# Nanobody Interactions with a DUF2622 Domain-Containing Protein

The target was a DUF2622 domain-containing protein from Enterobacterales.

Target sequence: MARSTFTVRVQLHEADWAQYEKLHAKMEESGYARQVTAESGTTYFLPDGEFSIRSSRQEGEIADEVITIANGVKDNACAVVTKSAGRAIRGLRKA

Starting nanobody, numbered sequentially along its chain: QVQLVESGGGSVQAGGSLRLSCAASGQLSSSYSLGWFRQAPGKEREGVAALSRYYGRTYYADSVKGRFTVSLDNAKNTVYLQMNSLKPEDTALYYCAAGFFSSSGGWDPSDVDYWGQGTQVTVSA

Predicted structure:
């Protein structure tokens, strides 16, 4: 199975900064990156609640894992998993 | 796997200074807040100081504000506690910790995922 790049967006409803920090740590522990490296070699933070992963899994399998992690941080989370054909970034904070 | 290793503890007279260091090794996510707890004999472990590196937030216990400063060296994945104007009441076993702030902004033991083994600080009158 070929590996693809997925962009993952998680929203925690009515969450504060501390809950997003916990989300970021728990997602990173499961292999989801909070940073991306541009072609220039510079590494940037993705927006809060956004992640990148390379995987051979299907979008639905990734979404099931992601929503389980997110609900462990705060109930009633939502997520979108997109198989990326390419990405562009603007305005992100350098890591 | 994840290990937190404290150093810099020791004995000092009241009014003195010490600097504690804690090196985080292993695969600790950079999203963890890093900080310090302490436990005096017969007392519960209490939060001392902590830093959220992405959001730039800090915690200090009221008893240490103005005297202690927490800082981080991202390149070395090392958190420091600069302790100035030490008092006998600061005598305790100091633990490095990796965890999260509470929603109220507290630094509580129940929110800690990884503990160091502790380093002793003794302050003589």
């Amino acid at each position: 199975m070929a590996r693809s790049t997925f962009t993952v967006r998680v929203q925690l409803h009515e969450a504060d900064w501390a809950q997003y920090e916990k989300l970021h740590a728990k997602m990173e522990e499961s292999g989801y990156a909070r940073q991306v490296t541009a072609e220039s070699g510079t590494t940037y933070f993705l927006p809060d609640g956004e992640f990148s992963i390379r995987s051979s899994r299907q979008e639905g399998e990734i979404a099931d894992e992601v929503i389980t992690i997110a609900n462990g941080v705060k109930d009633n989370a939502c997520a979108v998993v997109t198989k990326s054909a390419g990405r562009a970034i603007r305005g992100l904070r350098k890591a | 796997q994840v290990q937190l290793v404290e150093s810099g503890g020791g004995s000092v007279q009241a009014g003195g200074s010490l600097r504690l260091s804690c090196a985080a090794s292993g695969q600790l996510s950079s999203s963890y807040s890093l900080g310090w707890f302490r436990q005096a004999p017969g007392k519960e472990r209490e939060g001392v100081a902590a830093l959220s590196r992405y959001y730039g937030r800090t915690y200090y216990a009221d008893s240490v504000k103005g005297r202690f400063t927490v800082s981080l060296d991202n390149a070395k994945n090392t958190v420091y506690l600069q302790m100035n104007s030490l008092k006998p009441e600061d005598t305790a076993l100091y633990y490095c910790a990796a965890g999260f702030f509470s929603s109220s902004g507290g630094w509580d033991p129940s929110d800690v995922d990884y503990w160091g083994q502790g380093t002793q600080v003794t302050v003589s009158a």

All structures were computed models, and all binding outcomes were predicted from them rather than measured.

## Polar contacts with the target helix

The first variant changed the binder's serine 33 to aspartate, tyrosine 54 to phenylalanine and phenylalanine 101 to tryptophan. On the target, Ser33 had hydrogen-bonded to Glu21, Tyr54 had contacted Phe45 and Arg93, and Phe101 had touched Trp17. Predicted binding was far weaker, with no reliable pose. Aspartate may have repelled target Glu21, although its effect was not isolated.

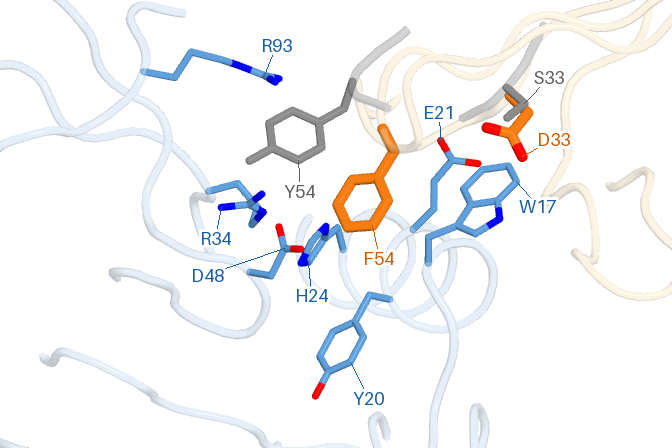
Tyrosine 54 to phenylalanine and serine 33 to aspartate, overlaid on the baseline pose, with old side chains gray, new ones orange and target residues, including Glu21 and Arg93, blue. Each close-up shows one of several predicted models, with close polar atoms joined by dashes; some don't hold up in repeat predictions, and the text doesn't count them.

Next came serine 31 to alanine, phenylalanine 101 to leucine and aspartate 113 to asparagine. The original residues had, respectively, hydrogen-bonded to target Glu28, touched Trp17 and formed a salt bridge with Lys26. The predicted loss was large, and the binder's placement became uncertain. Giving up both polar interactions was a plausible cause.

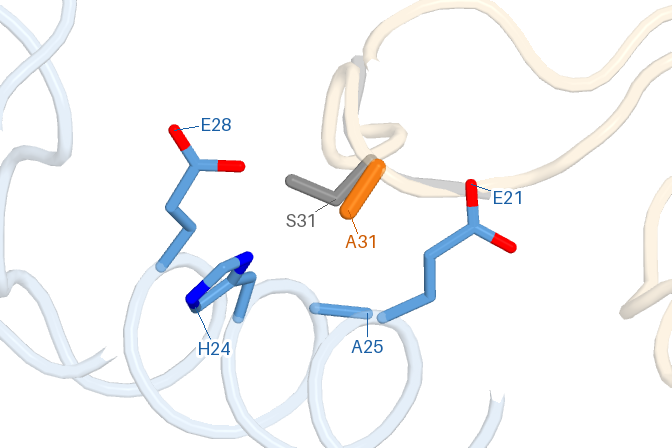
Serine 31 to alanine beside target His24, Ala25 and Glu28.

Tyrosine 32 to phenylalanine altered a residue that lay against target Ala25 and hydrogen-bonded to Glu29. The variant ranked far lower and gave no dependable complex. Only a hydroxyl had been removed, suggesting that its hydrogen bond mattered in the starting design, which remained the baseline.

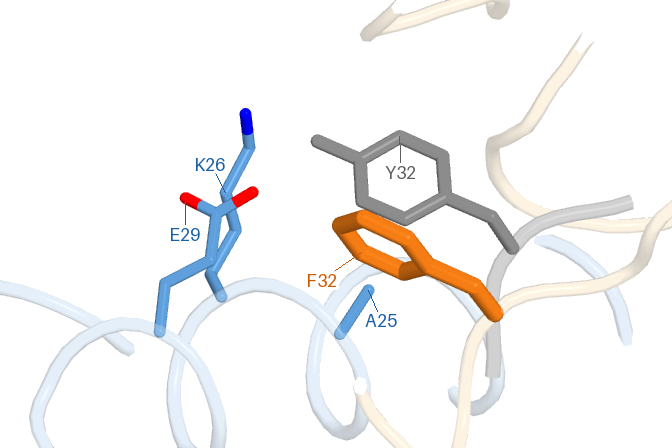
Tyrosine 32 to phenylalanine near target Ala25 and Glu29.

## Around target Trp17 and Glu21

In the binder's CDR2 loop, arginine 57 to valine replaced a side chain resting on target Trp17. The edit was predicted to improve binding and was kept. Valine preserved that contact, while binder Tyr55 stopped packing against target Asp48. A compact hydrophobic group probably suited the indole ring better than a flexible, charged one.

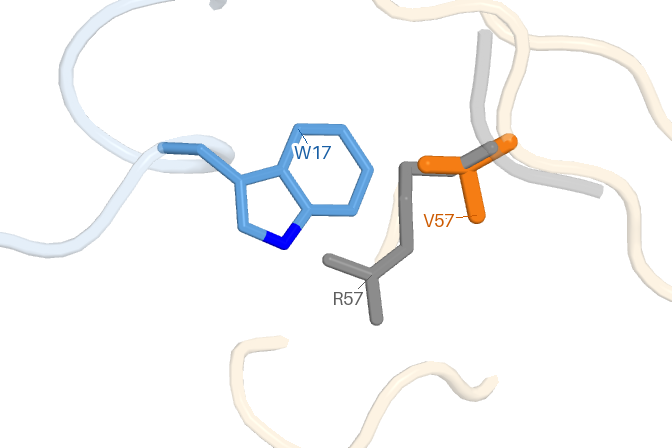
Arginine 57 to valine beside target Trp17.

Tyrosine 55 to proline followed, at a residue that touched target Trp17 and Glu21 and hydrogen-bonded to Asp48. Predicted binding was stronger, making this the baseline. Proline touched only Trp17, and the binder's Ser31, Ser33 and Ser52 lost hydrogen bonds to target glutamates. The contacts did not explain the gain, though proline may have stiffened the loop favorably.

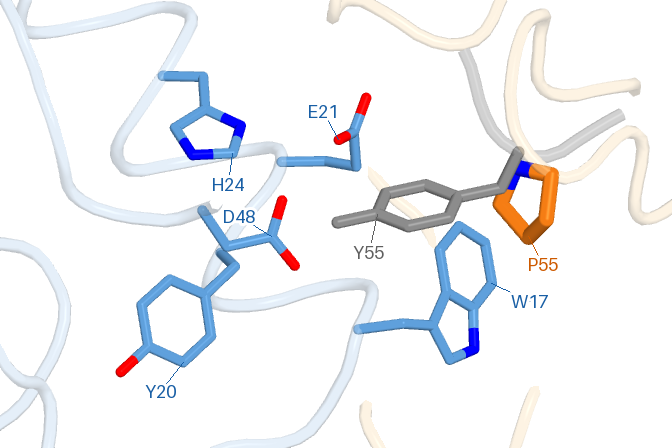
Tyrosine 55 to proline near target Trp17, Glu21 and Asp48.

Another variant combined serine 31 to histidine, phenylalanine 101 to leucine and glycine 106 to lysine. Ser31 had lain against target Glu21, His24 and Ala25, and Phe101 against Trp17, while Gly106 had no persistent contact. The combination ranked higher and was carried forward.

His31 retained the packing and added a hydrogen bond to target Glu21, perhaps through its longer reach. Leu101 only grazed target Ala18, Lys106 found no lasting partner, and binder Phe100 traded target Glu21 for Lys26. The new bond may have helped, but no edit could be credited individually.

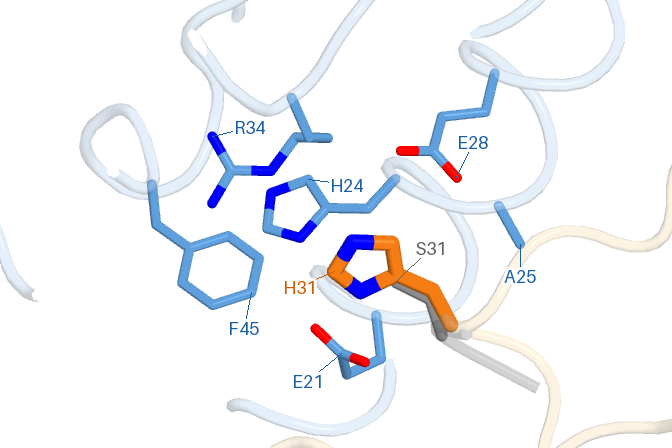
Serine 31 to histidine among target Glu21, His24 and Ala25.

## The binder's CDR3 and neighboring loops

Tyrosine 114 to arginine replaced a hydrogen-bond partner of target Glu29. The result was a predicted loss, even though arginine formed a salt bridge with that glutamate. The charge pair may not have repaid the cost of shedding water and immobilizing a long side chain.

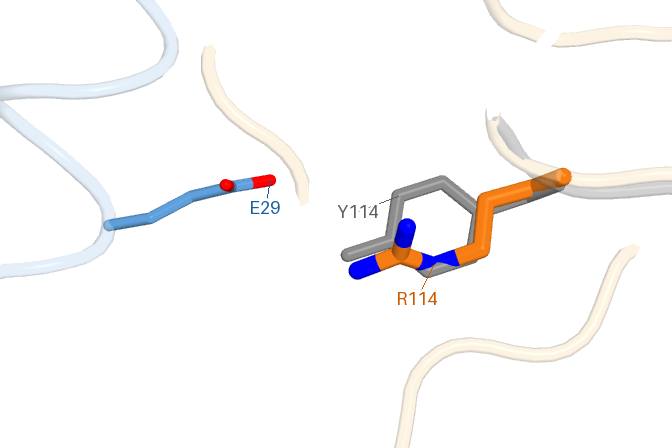
Tyrosine 114 to arginine beside target Glu29.

Tyrosine 54 to phenylalanine, proline 55 to glycine and serine 103 to threonine were tried together. The old residues had contacted target Phe45, Trp17, and both Asp16 and Trp17, respectively. This variant ranked lower. Phe54 shifted to target Glu21 and Gly55 scarcely reached Trp17, while Thr103 kept serine's contacts and added Ala18. Looser CDR2 packing may have outweighed that addition.

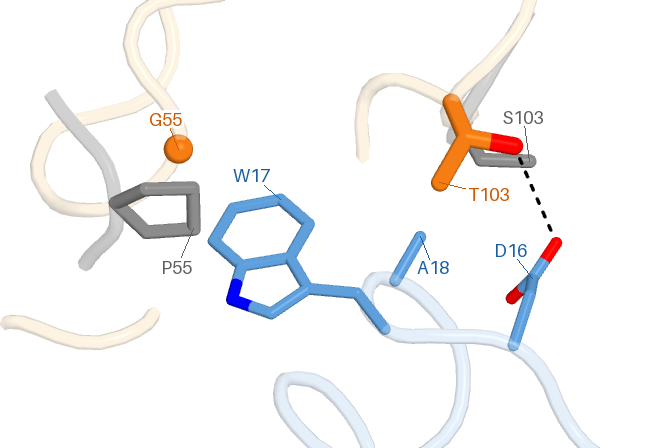
Serine 103 to threonine and proline 55 to glycine near target Asp16, Trp17 and Ala18.

Phenylalanine 100 to serine exchanged a ring that spanned target Lys22, Ala25 and Lys26. The edit was predicted to be severely damaging, and no trustworthy pose emerged. Lysines have long nonpolar stems, which together with alanine probably formed a surface that a small polar residue could not cover.

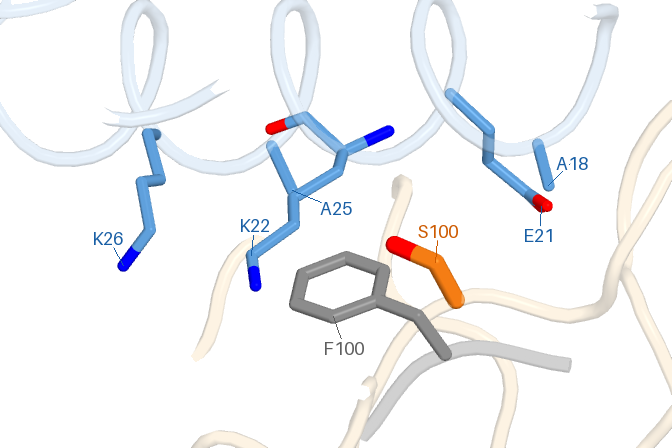
Phenylalanine 100 to serine beside target Lys22, Ala25 and Lys26.

The next set was serine 29 to arginine, tyrosine 54 to arginine and leucine 101 to valine. Ser29 had hydrogen-bonded to target Glu28, Tyr54 had rested on Phe45, and Leu101 had brushed Ala18. Predicted binding was much weaker, with no well-defined complex, so the baseline stood. Crowding at binder position 29 or lost aromatic packing at 54 could have contributed.

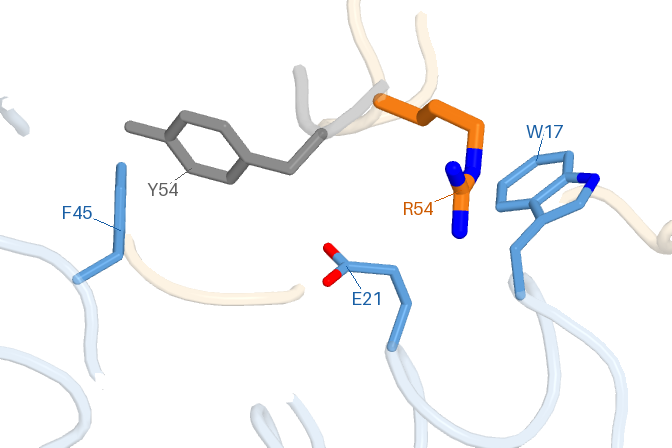
Tyrosine 54 to arginine, overlaid on the baseline pose near target Trp17, Glu21 and Phe45.

## The binder's CDR1 and CDR2 along the helix

Tyrosine 32 to phenylalanine returned, now with serine 52 to alanine and serine 103 to alanine. Tyr32 had hydrogen-bonded to target Glu29 and Ser103 to Asp16, and both serines had touched Trp17. The set was predicted to be advantageous and became the baseline.

All three positions kept their packing without hydroxyls, although binder Asp113 now lay near the like-charged target Glu29. Alanines may have been easier to bury against target Trp17. Since the same edit at 32 had earlier brought a large predicted loss, the need for that hydroxyl apparently depended on the rest of the binder.

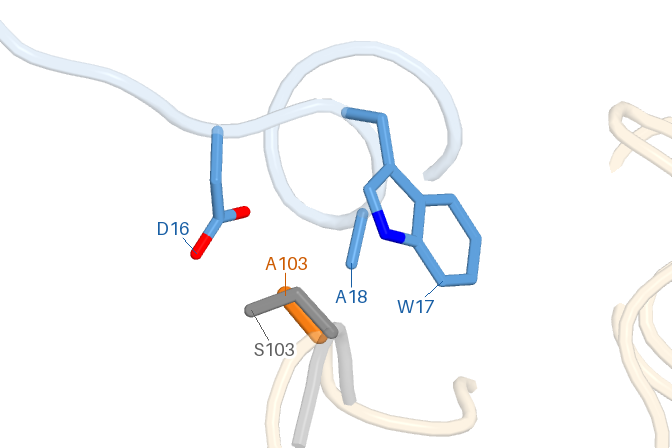
Serine 103 to alanine beside target Asp16 and Trp17.

Histidine 31 to serine, proline 55 to tyrosine and valine 57 to arginine restored three starting residues. His31 had bonded to target Glu21, and the other two had touched Trp17. A large predicted loss followed, leaving the pose unresolved. The replaced residues may collectively have supplied the support that let the binder accommodate Phe32.

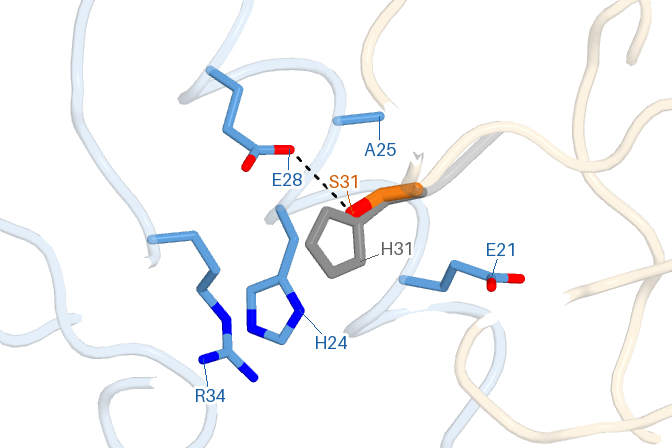
Histidine 31 to serine near target Glu21, His24 and Glu28.

Phenylalanine 32 to tryptophan enlarged the ring lying on target Ala25 and Glu29. It was predicted to impair binding greatly, and the binder could not be placed reliably. The indole was probably too bulky for this spot on the helix.

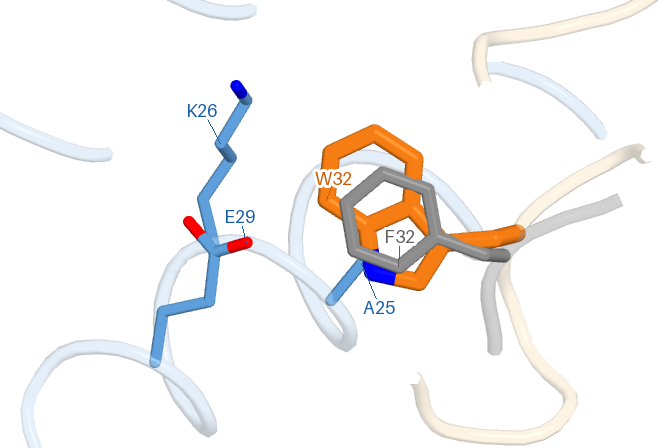
Phenylalanine 32 to tryptophan beside target Ala25, Lys26 and Glu29.

Serine 29 to aspartate came with tyrosine 54 to histidine and phenylalanine 100 to proline. On the target, Ser29 had contacted Ala25 and Glu28, Tyr54 had met Phe45, and Phe100 had covered Lys22, Ala25 and Lys26. The variant ranked far lower, without a credible pose. Repulsion from target Glu28 and removal of the binder's Phe100 ring were both possible causes.

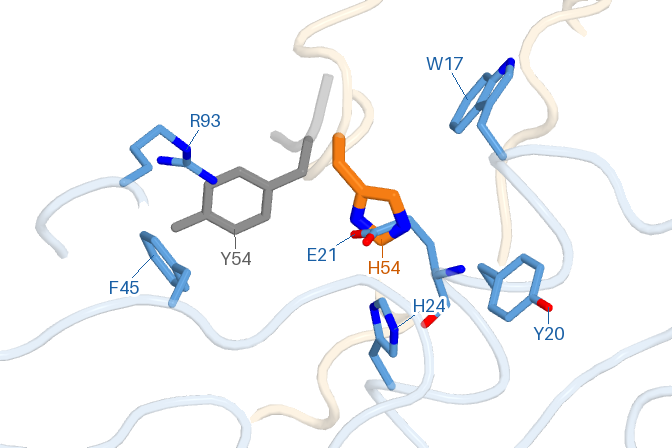
Tyrosine 54 to histidine, overlaid on the baseline pose near target Glu21, Phe45 and Arg93.

Histidine 31 to isoleucine, tyrosine 54 to phenylalanine and valine 57 to glycine altered partners of target Glu21, Phe45 and Trp17, respectively. Predicted binding was far weaker and the geometry uncertain. Isoleucine could not supply histidine's hydrogen bond, and glycine offered no side chain for packing, so either may have contributed.

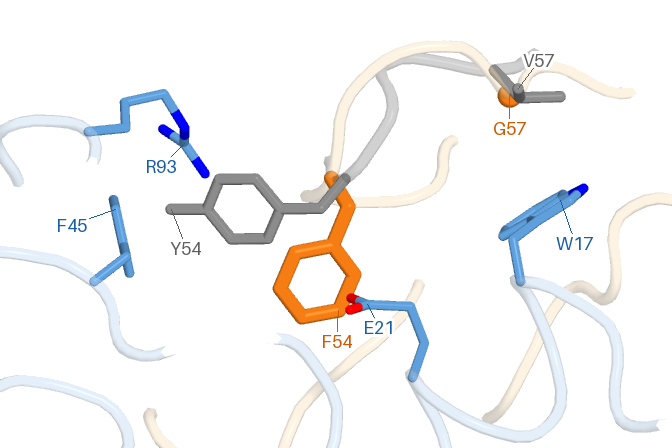
Tyrosine 54 to phenylalanine and valine 57 to glycine, overlaid on the baseline pose near target Trp17 and Phe45.

Serine 29 to leucine changed a residue that sat against target Ala25 and hydrogen-bonded to Glu28. The predicted loss was large, with no convincing bound arrangement. Consistent with the arginine and aspartate variants, this position seemed to prefer a small, neutral hydrogen-bond donor.

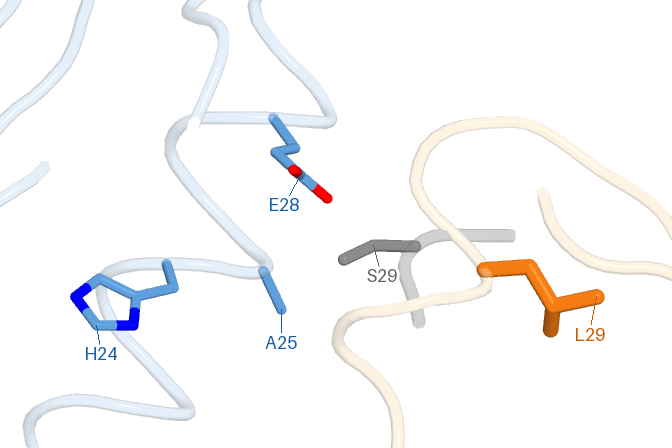
Serine 29 to leucine, overlaid on the baseline pose near target His24, Ala25 and Glu28.

## The whole interface

The best design was the eleventh variant, whose predicted binding was far stronger than that of the start. It carried His31, Phe32, Ala52, Pro55, Val57, Leu101, Ala103 and Lys106, and its interface was modeled with confidence.

Final sequence: QVQLVESGGGSVQAGGSLRLSCAASGQLSSHFSLGWFRQAPGKEREGVAALARYPGVTYYADSVKGRFTVSLDNAKNTVYLQMNSLKPEDTALYYCAAGFLSASGKWDPSDVDYWGQGTQVTVSA

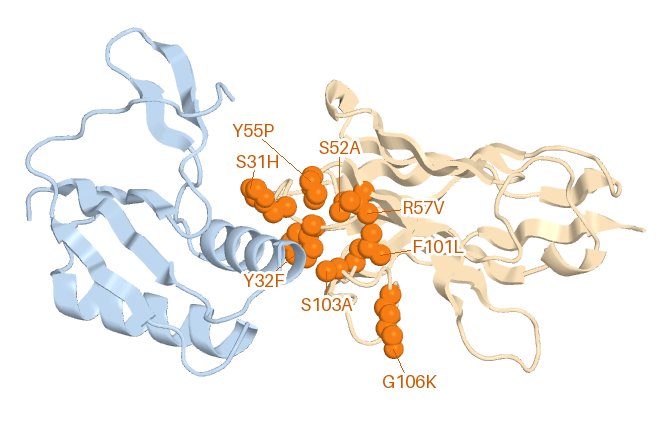
The final complex, with the target pale blue, the binder pale orange and side chains that differ from the start as orange spheres.

The predictions favored compact nonpolar residues around target Trp17. The binder's Pro55 and Val57 were supported by single edits, and Ala52 and Ala103 only as part of a group. Along the target helix, the models preferred binder Phe100 across Lys22, Ala25 and Lys26, and a ring smaller than tryptophan at position 32. Binder Tyr54 stayed against target Phe45, though it was never edited alone.

The favored polar contacts joined binder Ser29 to target Glu28, His31 to Glu21, Tyr114 to Glu29 and Asp113 to Lys26. The predictions argued against bulk at binder position 29, tryptophan at 32, serine at 100 and arginine at 114, and against removing the Tyr32 hydroxyl without supporting edits elsewhere.